# Mutational analysis of a minibinder against a bacterial anti-sigma factor antagonist

The target is a bacterial anti-sigma factor antagonist.

Target sequence: MSTQPKRRGLEVEDHGEITVVNFIDKKILDEQSIQKIGEDLFSLVDELGRKKILINFSNVEYLSSAALGKFITLNKKVNASGGKLVMCNINDDIFEVFEITKLNKLFNILKDEQTGLQAF

Starting binder sequence: SRIERQLREVAREIVSLVKSDPNFKRDAGDDVDELVDLMNAVIGAEEITGDGLAAAYYAVLIVKEKTVKVSDYRRLARLADRFLELMVAFHRSQ

Folding the sequences together gives this model.
């Protein structure tokens, strides 16, 4: 039997009512990792009922199109449940991608975790 | 320009792919029609614009998210990543 469940995608912490998500992997590149990350993110809403979610990108250096799709879906799920999704610590290279794709207009993006926590 | 030609080529490949397999329409419904319309707008544009590219790219992301079980999903995923790379190149060339 496999000896380890994996927590290879993300780490979740609570700050009061706010759920803070950190990513373990610096690159979200392969299809299997992206699907698992998406499942874990969606379960925060669908299974755990979390309404205030802050995603911390401080360890993330690259995002694929598949990852962007997962964040779009997550944002829709959070908003439909009456919650709020905030993103923070997006580095300059990734932020350029958000600007080029106009996704920066869809998401609530703030500079750092402290500012993000205050946005709820 | 060479980047614009490559963008139109990828847009054509995306349109051809999602039309060739009815399972894309089965799983993503009218979002496939929107994707096709927006990609055709890129293909036929006299002047490609960042706003047109962003709209088309968003549409492909929506279809991708709904079609992960379609057998040609991975090909659509590769085309989406290539389209994004060309969008970045296009932006930087302006």
């Amino acid at each position: 039997m496999s000896t380890q469940p994996k927590r290879r995608g993300l780490e979740v912490e609570d700050h009061g009512e706010i759920t803070v998500v950190n990513f373990i992997d610096k690159k979200i590149l392969d299809e299997q990792s992206i699907q698992k990350i998406g499942e874990d993110l969606f379960s925060l809403v669908d299974e755990l009922g979390r309404k205030k979610i802050l995603i911390n990108f401080s360890n993330v250096e690259y995002l694929s199109s598949a990852a962007l799709g997962k964040f779009i879906t997550l944002n829709k799920k959070v908003n439909a449940s009456g919650g709020k999704l905030v993103m923070c610590n997006i580095n300059d290279d990734i932020f350029e991608v958000f600007e080029i794709t106009k996704l920066n207009k869809l998401f609530n993006i703030l500079k750092d975790e402290q500012t993000g926590l205050q946005a709820f | 320009s060479r980047i614009e030609r490559q963008l139109r080529e990828v847009a054509r490949e995306i349109v051809s792919l999602v039309k060739s397999d009815p399972n894309f329409k089965r799983d993503a419904g009218d979002d496939v029609d929107e994707l096709v319309d927006l990609m055709n707008a890129v293909i036929g544009a006299e002047e490609i614009t960042g706003d047109g590219l962003a709209a088309a790219y968003y549409a492909v992301l929506i279809v991708k998210e709904k079609t992960v079980k379609v057998s040609d999903y991975r090909r659509l995923a590769r085309l989406a990543d290539r389209f994004l790379e060309l969008m970045v190149a296009f932006h930087r060339s302006q």

Every structure and binding outcome described here comes from computation, not measurement.

## 1. I62F

Binder Ile62, in helix 4, only grazes target Ile72. The prediction for I62F: a far worse binder than the starting design. The phenylalanine packs against target Ile72 and Lys76, but binder Leu61 loses its packing on target Ile72, and binder Tyr57 and Glu65 lose hydrogen bonds to target Ser65 and Thr73, respectively. The bulky ring may displace its neighbours.

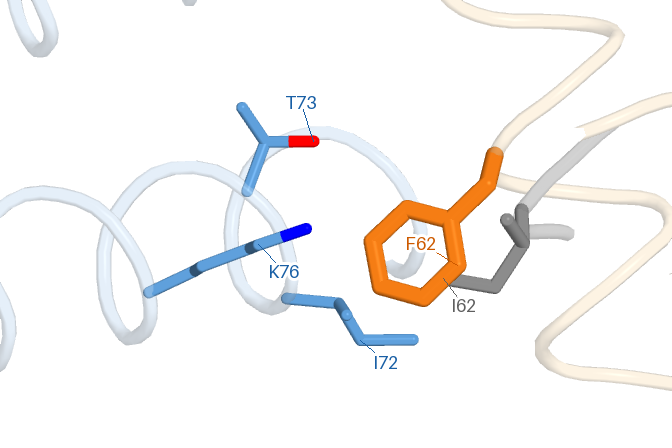
I62F beside target Ile72, Thr73 and Lys76, with the old side chain gray, the new one orange and target residues blue. These views use one predicted model apiece and draw its polar contacts as dashes; the text counts only contacts that most of the models share.

## 2. Y58L

Binder Tyr58, in helix 4, rests against target Ile72 and Leu103. Benchmarked against the best design so far, the Y58L variant ranks lower for predicted binding. Leucine scarcely reaches either residue, suggesting that it is too small for this hydrophobic patch.

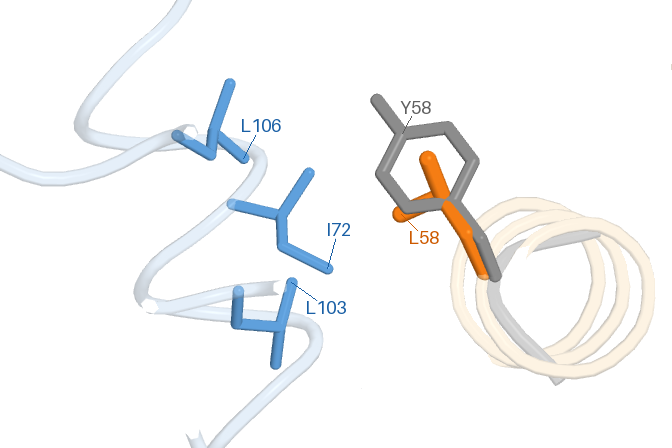
Y58L with target Ile72, Leu103 and Leu106.

## 3. E65R

Binder Glu65, in helix 4, lies against target Gly69 and Lys70, forming a salt bridge with that lysine and a hydrogen bond to target Thr73. Introducing E65R gives a steep decline in predicted binding. Arginine keeps the hydrogen bond but loses the packing and salt bridge, and its positive charge sits near target Lys76, which probably repels it.

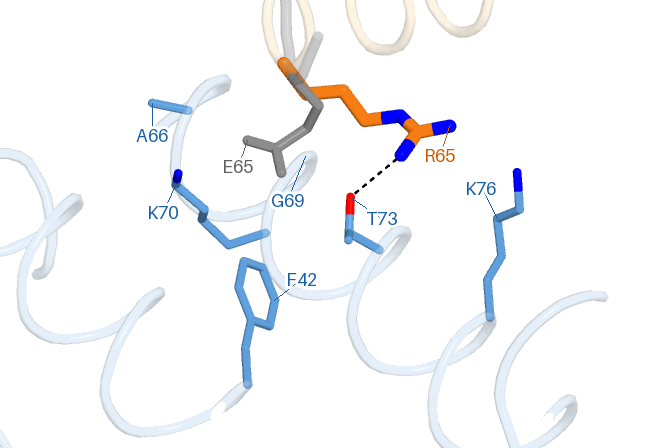
E65R with target Gly69, Lys70, Thr73 and Lys76.

## 4. D81T

Binder Asp81, in helix 5, hydrogen-bonds to both the backbone and side chain of target Ser65. If D81T is made, binding is expected to be comparable. Threonine retains the side-chain bond, and its small polar group appears to be an adequate substitute. With no gain, Asp81 stays.

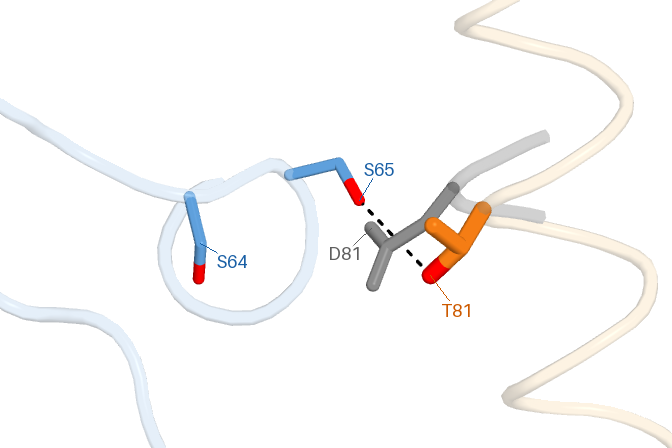
D81T with target Ser64 and Ser65.

## 5. E65M

This mutation replaces binder Glu65, the partner of target Lys70 and Thr73, with methionine. With E65M in place, modelled binding is much weaker than for the best design so far. Methionine packs against target Gly69, Lys70 and Thr73, but this apparently cannot replace the salt bridge and hydrogen bond.

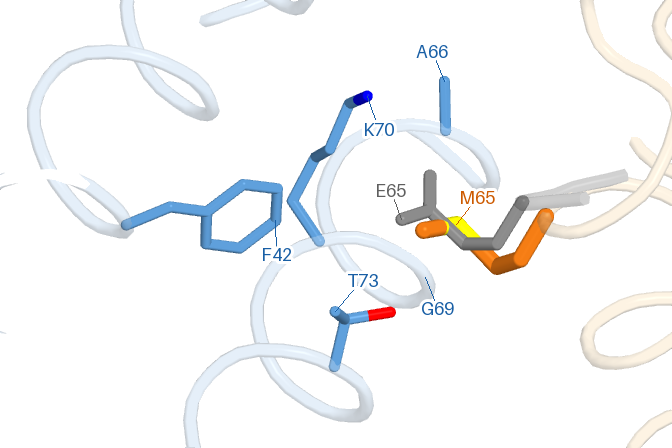
E65M with target Gly69, Lys70 and Thr73.

## 6. H91F

Binder His91, in helix 5, sits against target Ile100. The predicted interaction between the target and the H91F variant suffers badly. The variant cannot be placed reliably on the target, so there are no contacts to explain the loss.

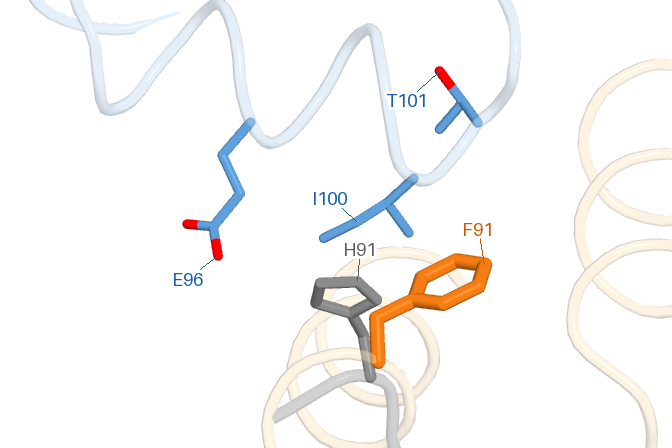
H91F laid onto the earlier design's pose, with target Glu96, Ile100 and Thr101.

## 7. A54N

Binder Ala54, in helix 4, nestles against target Thr101 and Lys102. A54N yields a far worse predicted binder. Its bound arrangement is uncertain, but one possibility is that a larger, polar side chain does not fit where the methyl group did.

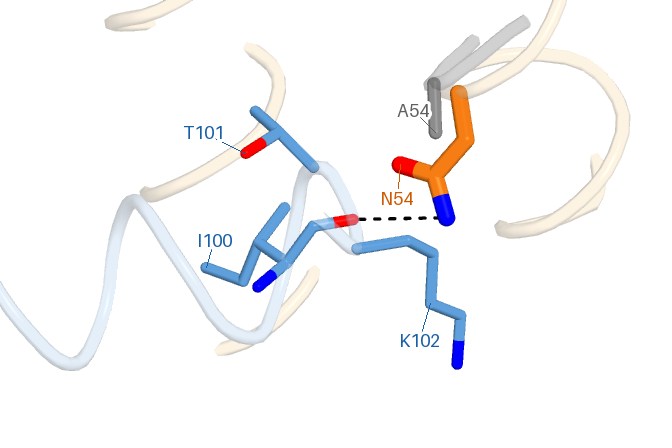
A54N with target Ile100, Thr101 and Lys102.

## 8. V68L

Binder Val68, in the loop between helices 4 and 5, contacts target Gln35. Against the best design so far, the V68L variant ranks higher for predicted binding and is carried forward. Leucine only brushes target Gln35 and Lys70, so the contacts do not explain the gain.

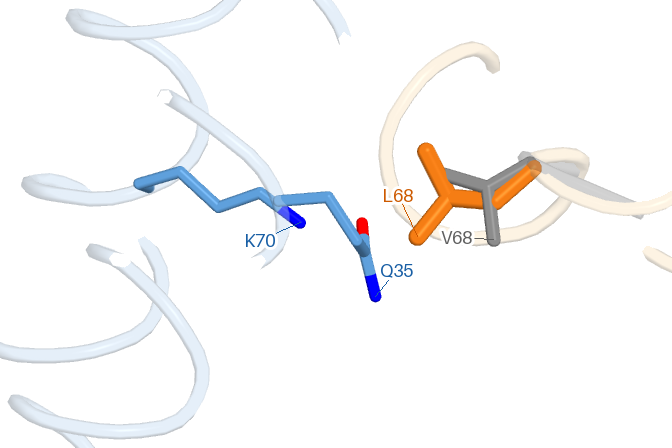
V68L with target Gln35 and Lys70.

## 9. E65Q

Binder Glu65, salt-bridged to target Lys70, becomes its neutral amide counterpart. Introducing E65Q brings a large drop in computed binding. Glutamine preserves the packing and the bond to target Thr73, and adds a bond to the backbone of target Gly69, but forms no salt bridge. Because the shape hardly changes, the negative charge is probably what matters.

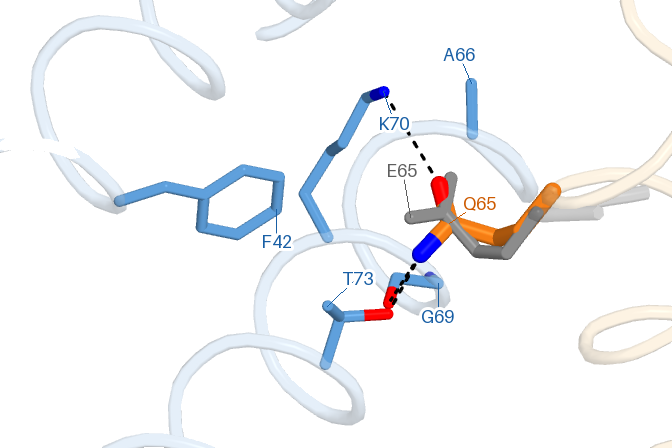
E65Q with target Gly69, Lys70 and Thr73.

## 10. Y73L

Binder Tyr73, in helix 5, packs against target Glu31 and hydrogen-bonds to it. If Y73L is made, binding is expected to be poorer. Leucine still touches the glutamate but has neither the hydroxyl nor the reach of tyrosine, either of which may help on this polar surface.

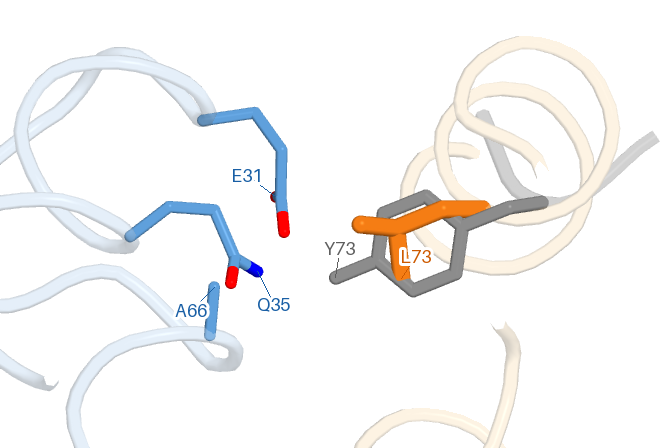
Y73L with target Glu31, Gln35 and Ala66.

## 11. D51E and E65T

In helix 4, binder Asp51 and Glu65 form salt bridges with target Lys102 and Lys70, respectively. With D51E and E65T in place, predicted binding is far weaker than for the best design so far. Binder Glu51 makes no lasting contact, and Thr65 packs only against target Gly69. Losing both salt bridges is the likely cause, although the effects of the two mutations cannot be separated.

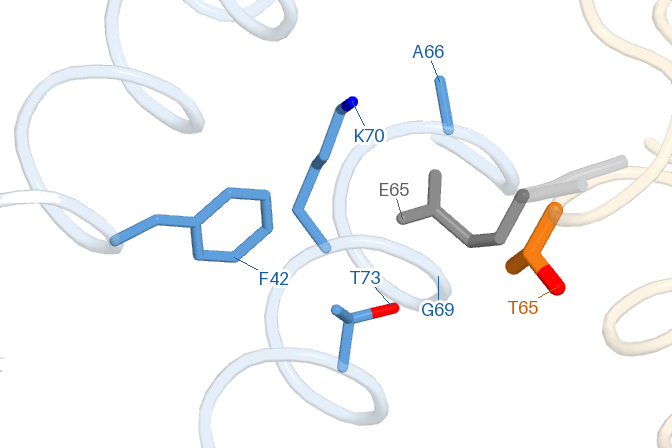
E65T with target Gly69, Lys70 and Thr73.

## 12. L68N and R92N

Binder Leu68 lightly touches target Gln35 and Lys70, while binder Arg92, in helix 5, forms a salt bridge with target Glu96. The modelled interaction suffers greatly with L68N and R92N. The asparagines merely graze target Gln35 and Glu96, respectively. The lost salt bridge, the more polar loop, or both could be responsible.

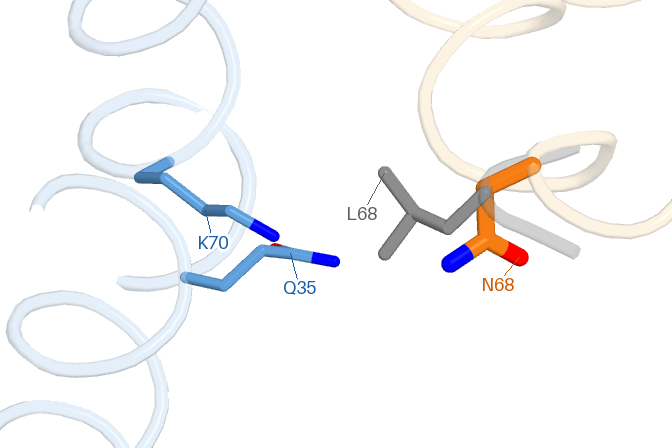
L68N with target Gln35 and Lys70.

## 13. D81F

Binder Asp81, hydrogen-bonded to target Ser65, is exchanged for an aromatic residue. The prediction for D81F: a worse binder. Phenylalanine makes little contact with the serine, and binder Tyr57 also loses its bond there. Since threonine is tolerated, the position seems to prefer a small hydrogen-bonding side chain, charged or not.

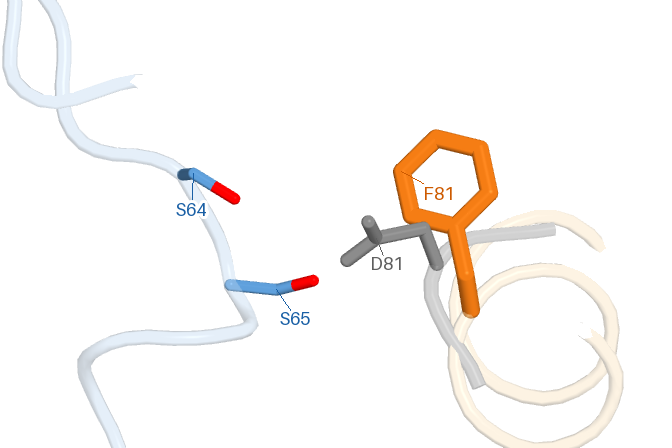
D81F with target Ser64 and Ser65.

## 14. Y58W

Binder Tyr58, which covers target Ile72 and Leu103, becomes tryptophan. Compared with the best design so far, the Y58W variant ranks much lower for predicted binding. The indole hydrogen-bonds to the backbone of target Thr101 and packs against target Lys102, Leu103 and Leu106, but leaves Ile72. Both leucine and tryptophan give up close packing on that isoleucine, suggesting that tyrosine's fit matters more than added contacts.

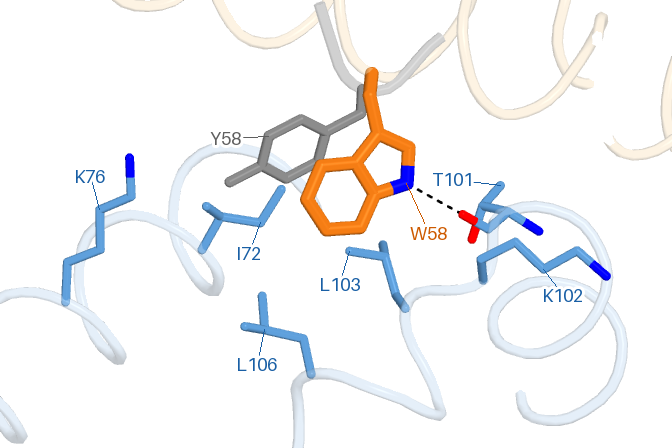
Y58W with target Ile72, Thr101, Lys102, Leu103 and Leu106.

## 15. H91V

Binder His91, against target Ile100, is replaced with a short, branched side chain. Introducing H91V produces a sharp decline in predicted binding. Valine still packs on the isoleucine, so local contacts do not explain the result, although binder Tyr57 loses its bond to target Ser65. As phenylalanine also fares poorly, histidine's shape or polarity may matter.

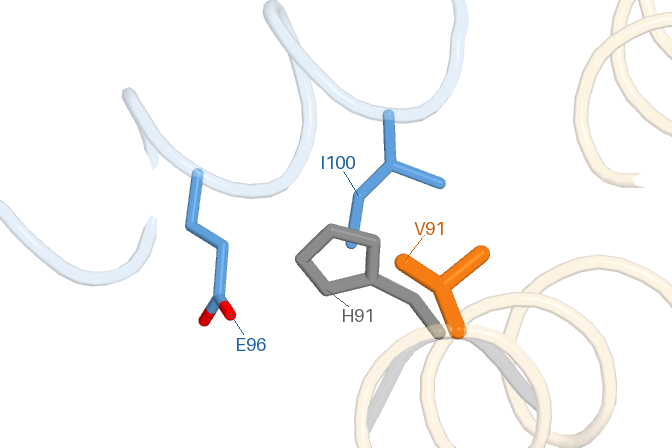
H91V with target Glu96 and Ile100.

## 16. Q6A and N23D

Binder Gln6, in helix 1, and Asn23, in helix 2, have no persistent contact with the target. If Q6A and N23D are made, binding is expected to be better, and both are carried forward alongside V68L. Neither new residue engages the target, so the contacts leave the gain unexplained, and neither mutation can be credited alone.

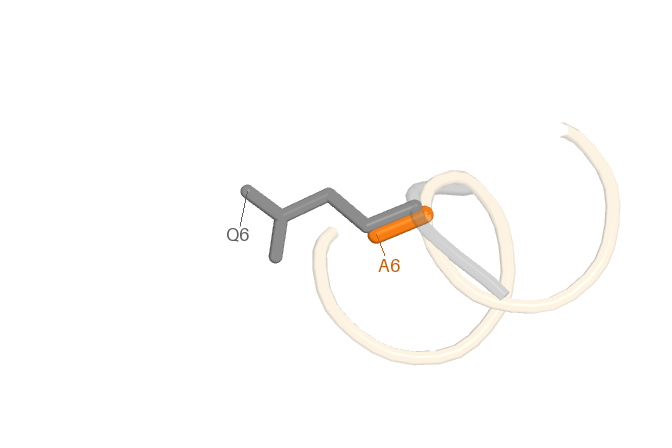
Q6A, with no target residue near enough to be drawn.

## 17. K64M

Binder Lys64, in helix 4, leans on target Ser65. With K64M in place, predicted binding is stronger than for the best design so far, and the mutation is kept. Methionine packs against target Ser65 and Ala66, while binder Tyr73 trades its bond to target Glu31 for packing on target Gln35 and Ala66. The backbone of binder Asp81 also gains a bond to target Ser65. An uncharged, flexible side chain may settle more readily against these small residues.

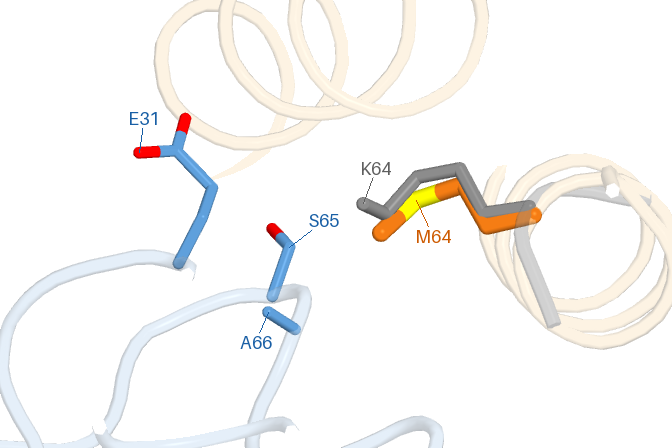
K64M with target Glu31, Ser65 and Ala66.

## Final design and target preferences

The best design overall carries Q6A, N23D, K64M and V68L. It is predicted to bind far better than the starting design, and its interface is modelled with confidence.

Final binder sequence: SRIERALREVAREIVSLVKSDPDFKRDAGDDVDELVDLMNAVIGAEEITGDGLAAAYYAVLIVMEKTLKVSDYRRLARLADRFLELMVAFHRSQ

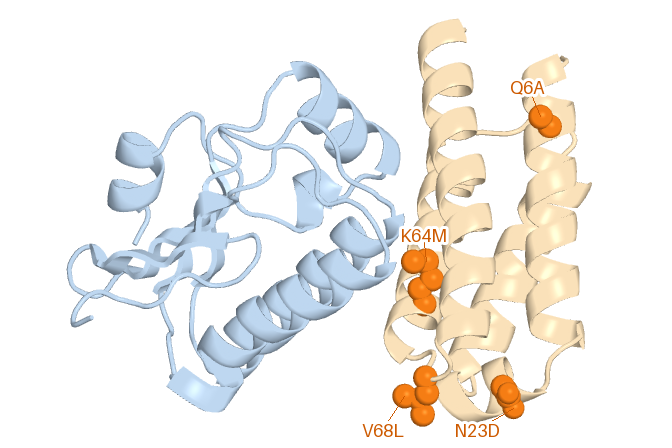
The final complex, with the target pale blue, the binder pale orange and side chains that differ from the start as orange spheres.

The predictions favor an interface carried by binder helices 4 and 5. Binder Tyr57, Tyr58 and Leu61 cover target Leu68, Ile72 and Leu103, while binder Leu84, Met87, Val88 and His91 cover target Val97, Ile100 and Thr101. Among the side chains tried, the preferred ones are a small alanine at binder position 54, tyrosine at 58 and 73, methionine at 64, leucine at 68 and histidine at 91.

The clearest polar preference is for glutamate at binder position 65, opposite target Lys70. Binder position 81 favors a small hydrogen-bonding partner for target Ser65, and many poorer variants lose the bond from binder Tyr57 to that same serine. The salt bridges from binder Asp51 and Arg92 to target Lys102 and Glu96 also persist, although neither is tested alone.

In the binder, the predictions argue against neutralizing or reversing the charge at 65, placing phenylalanine at 62 or 81, putting asparagine at 54, resizing the side chain at 58, or making 91 purely hydrophobic.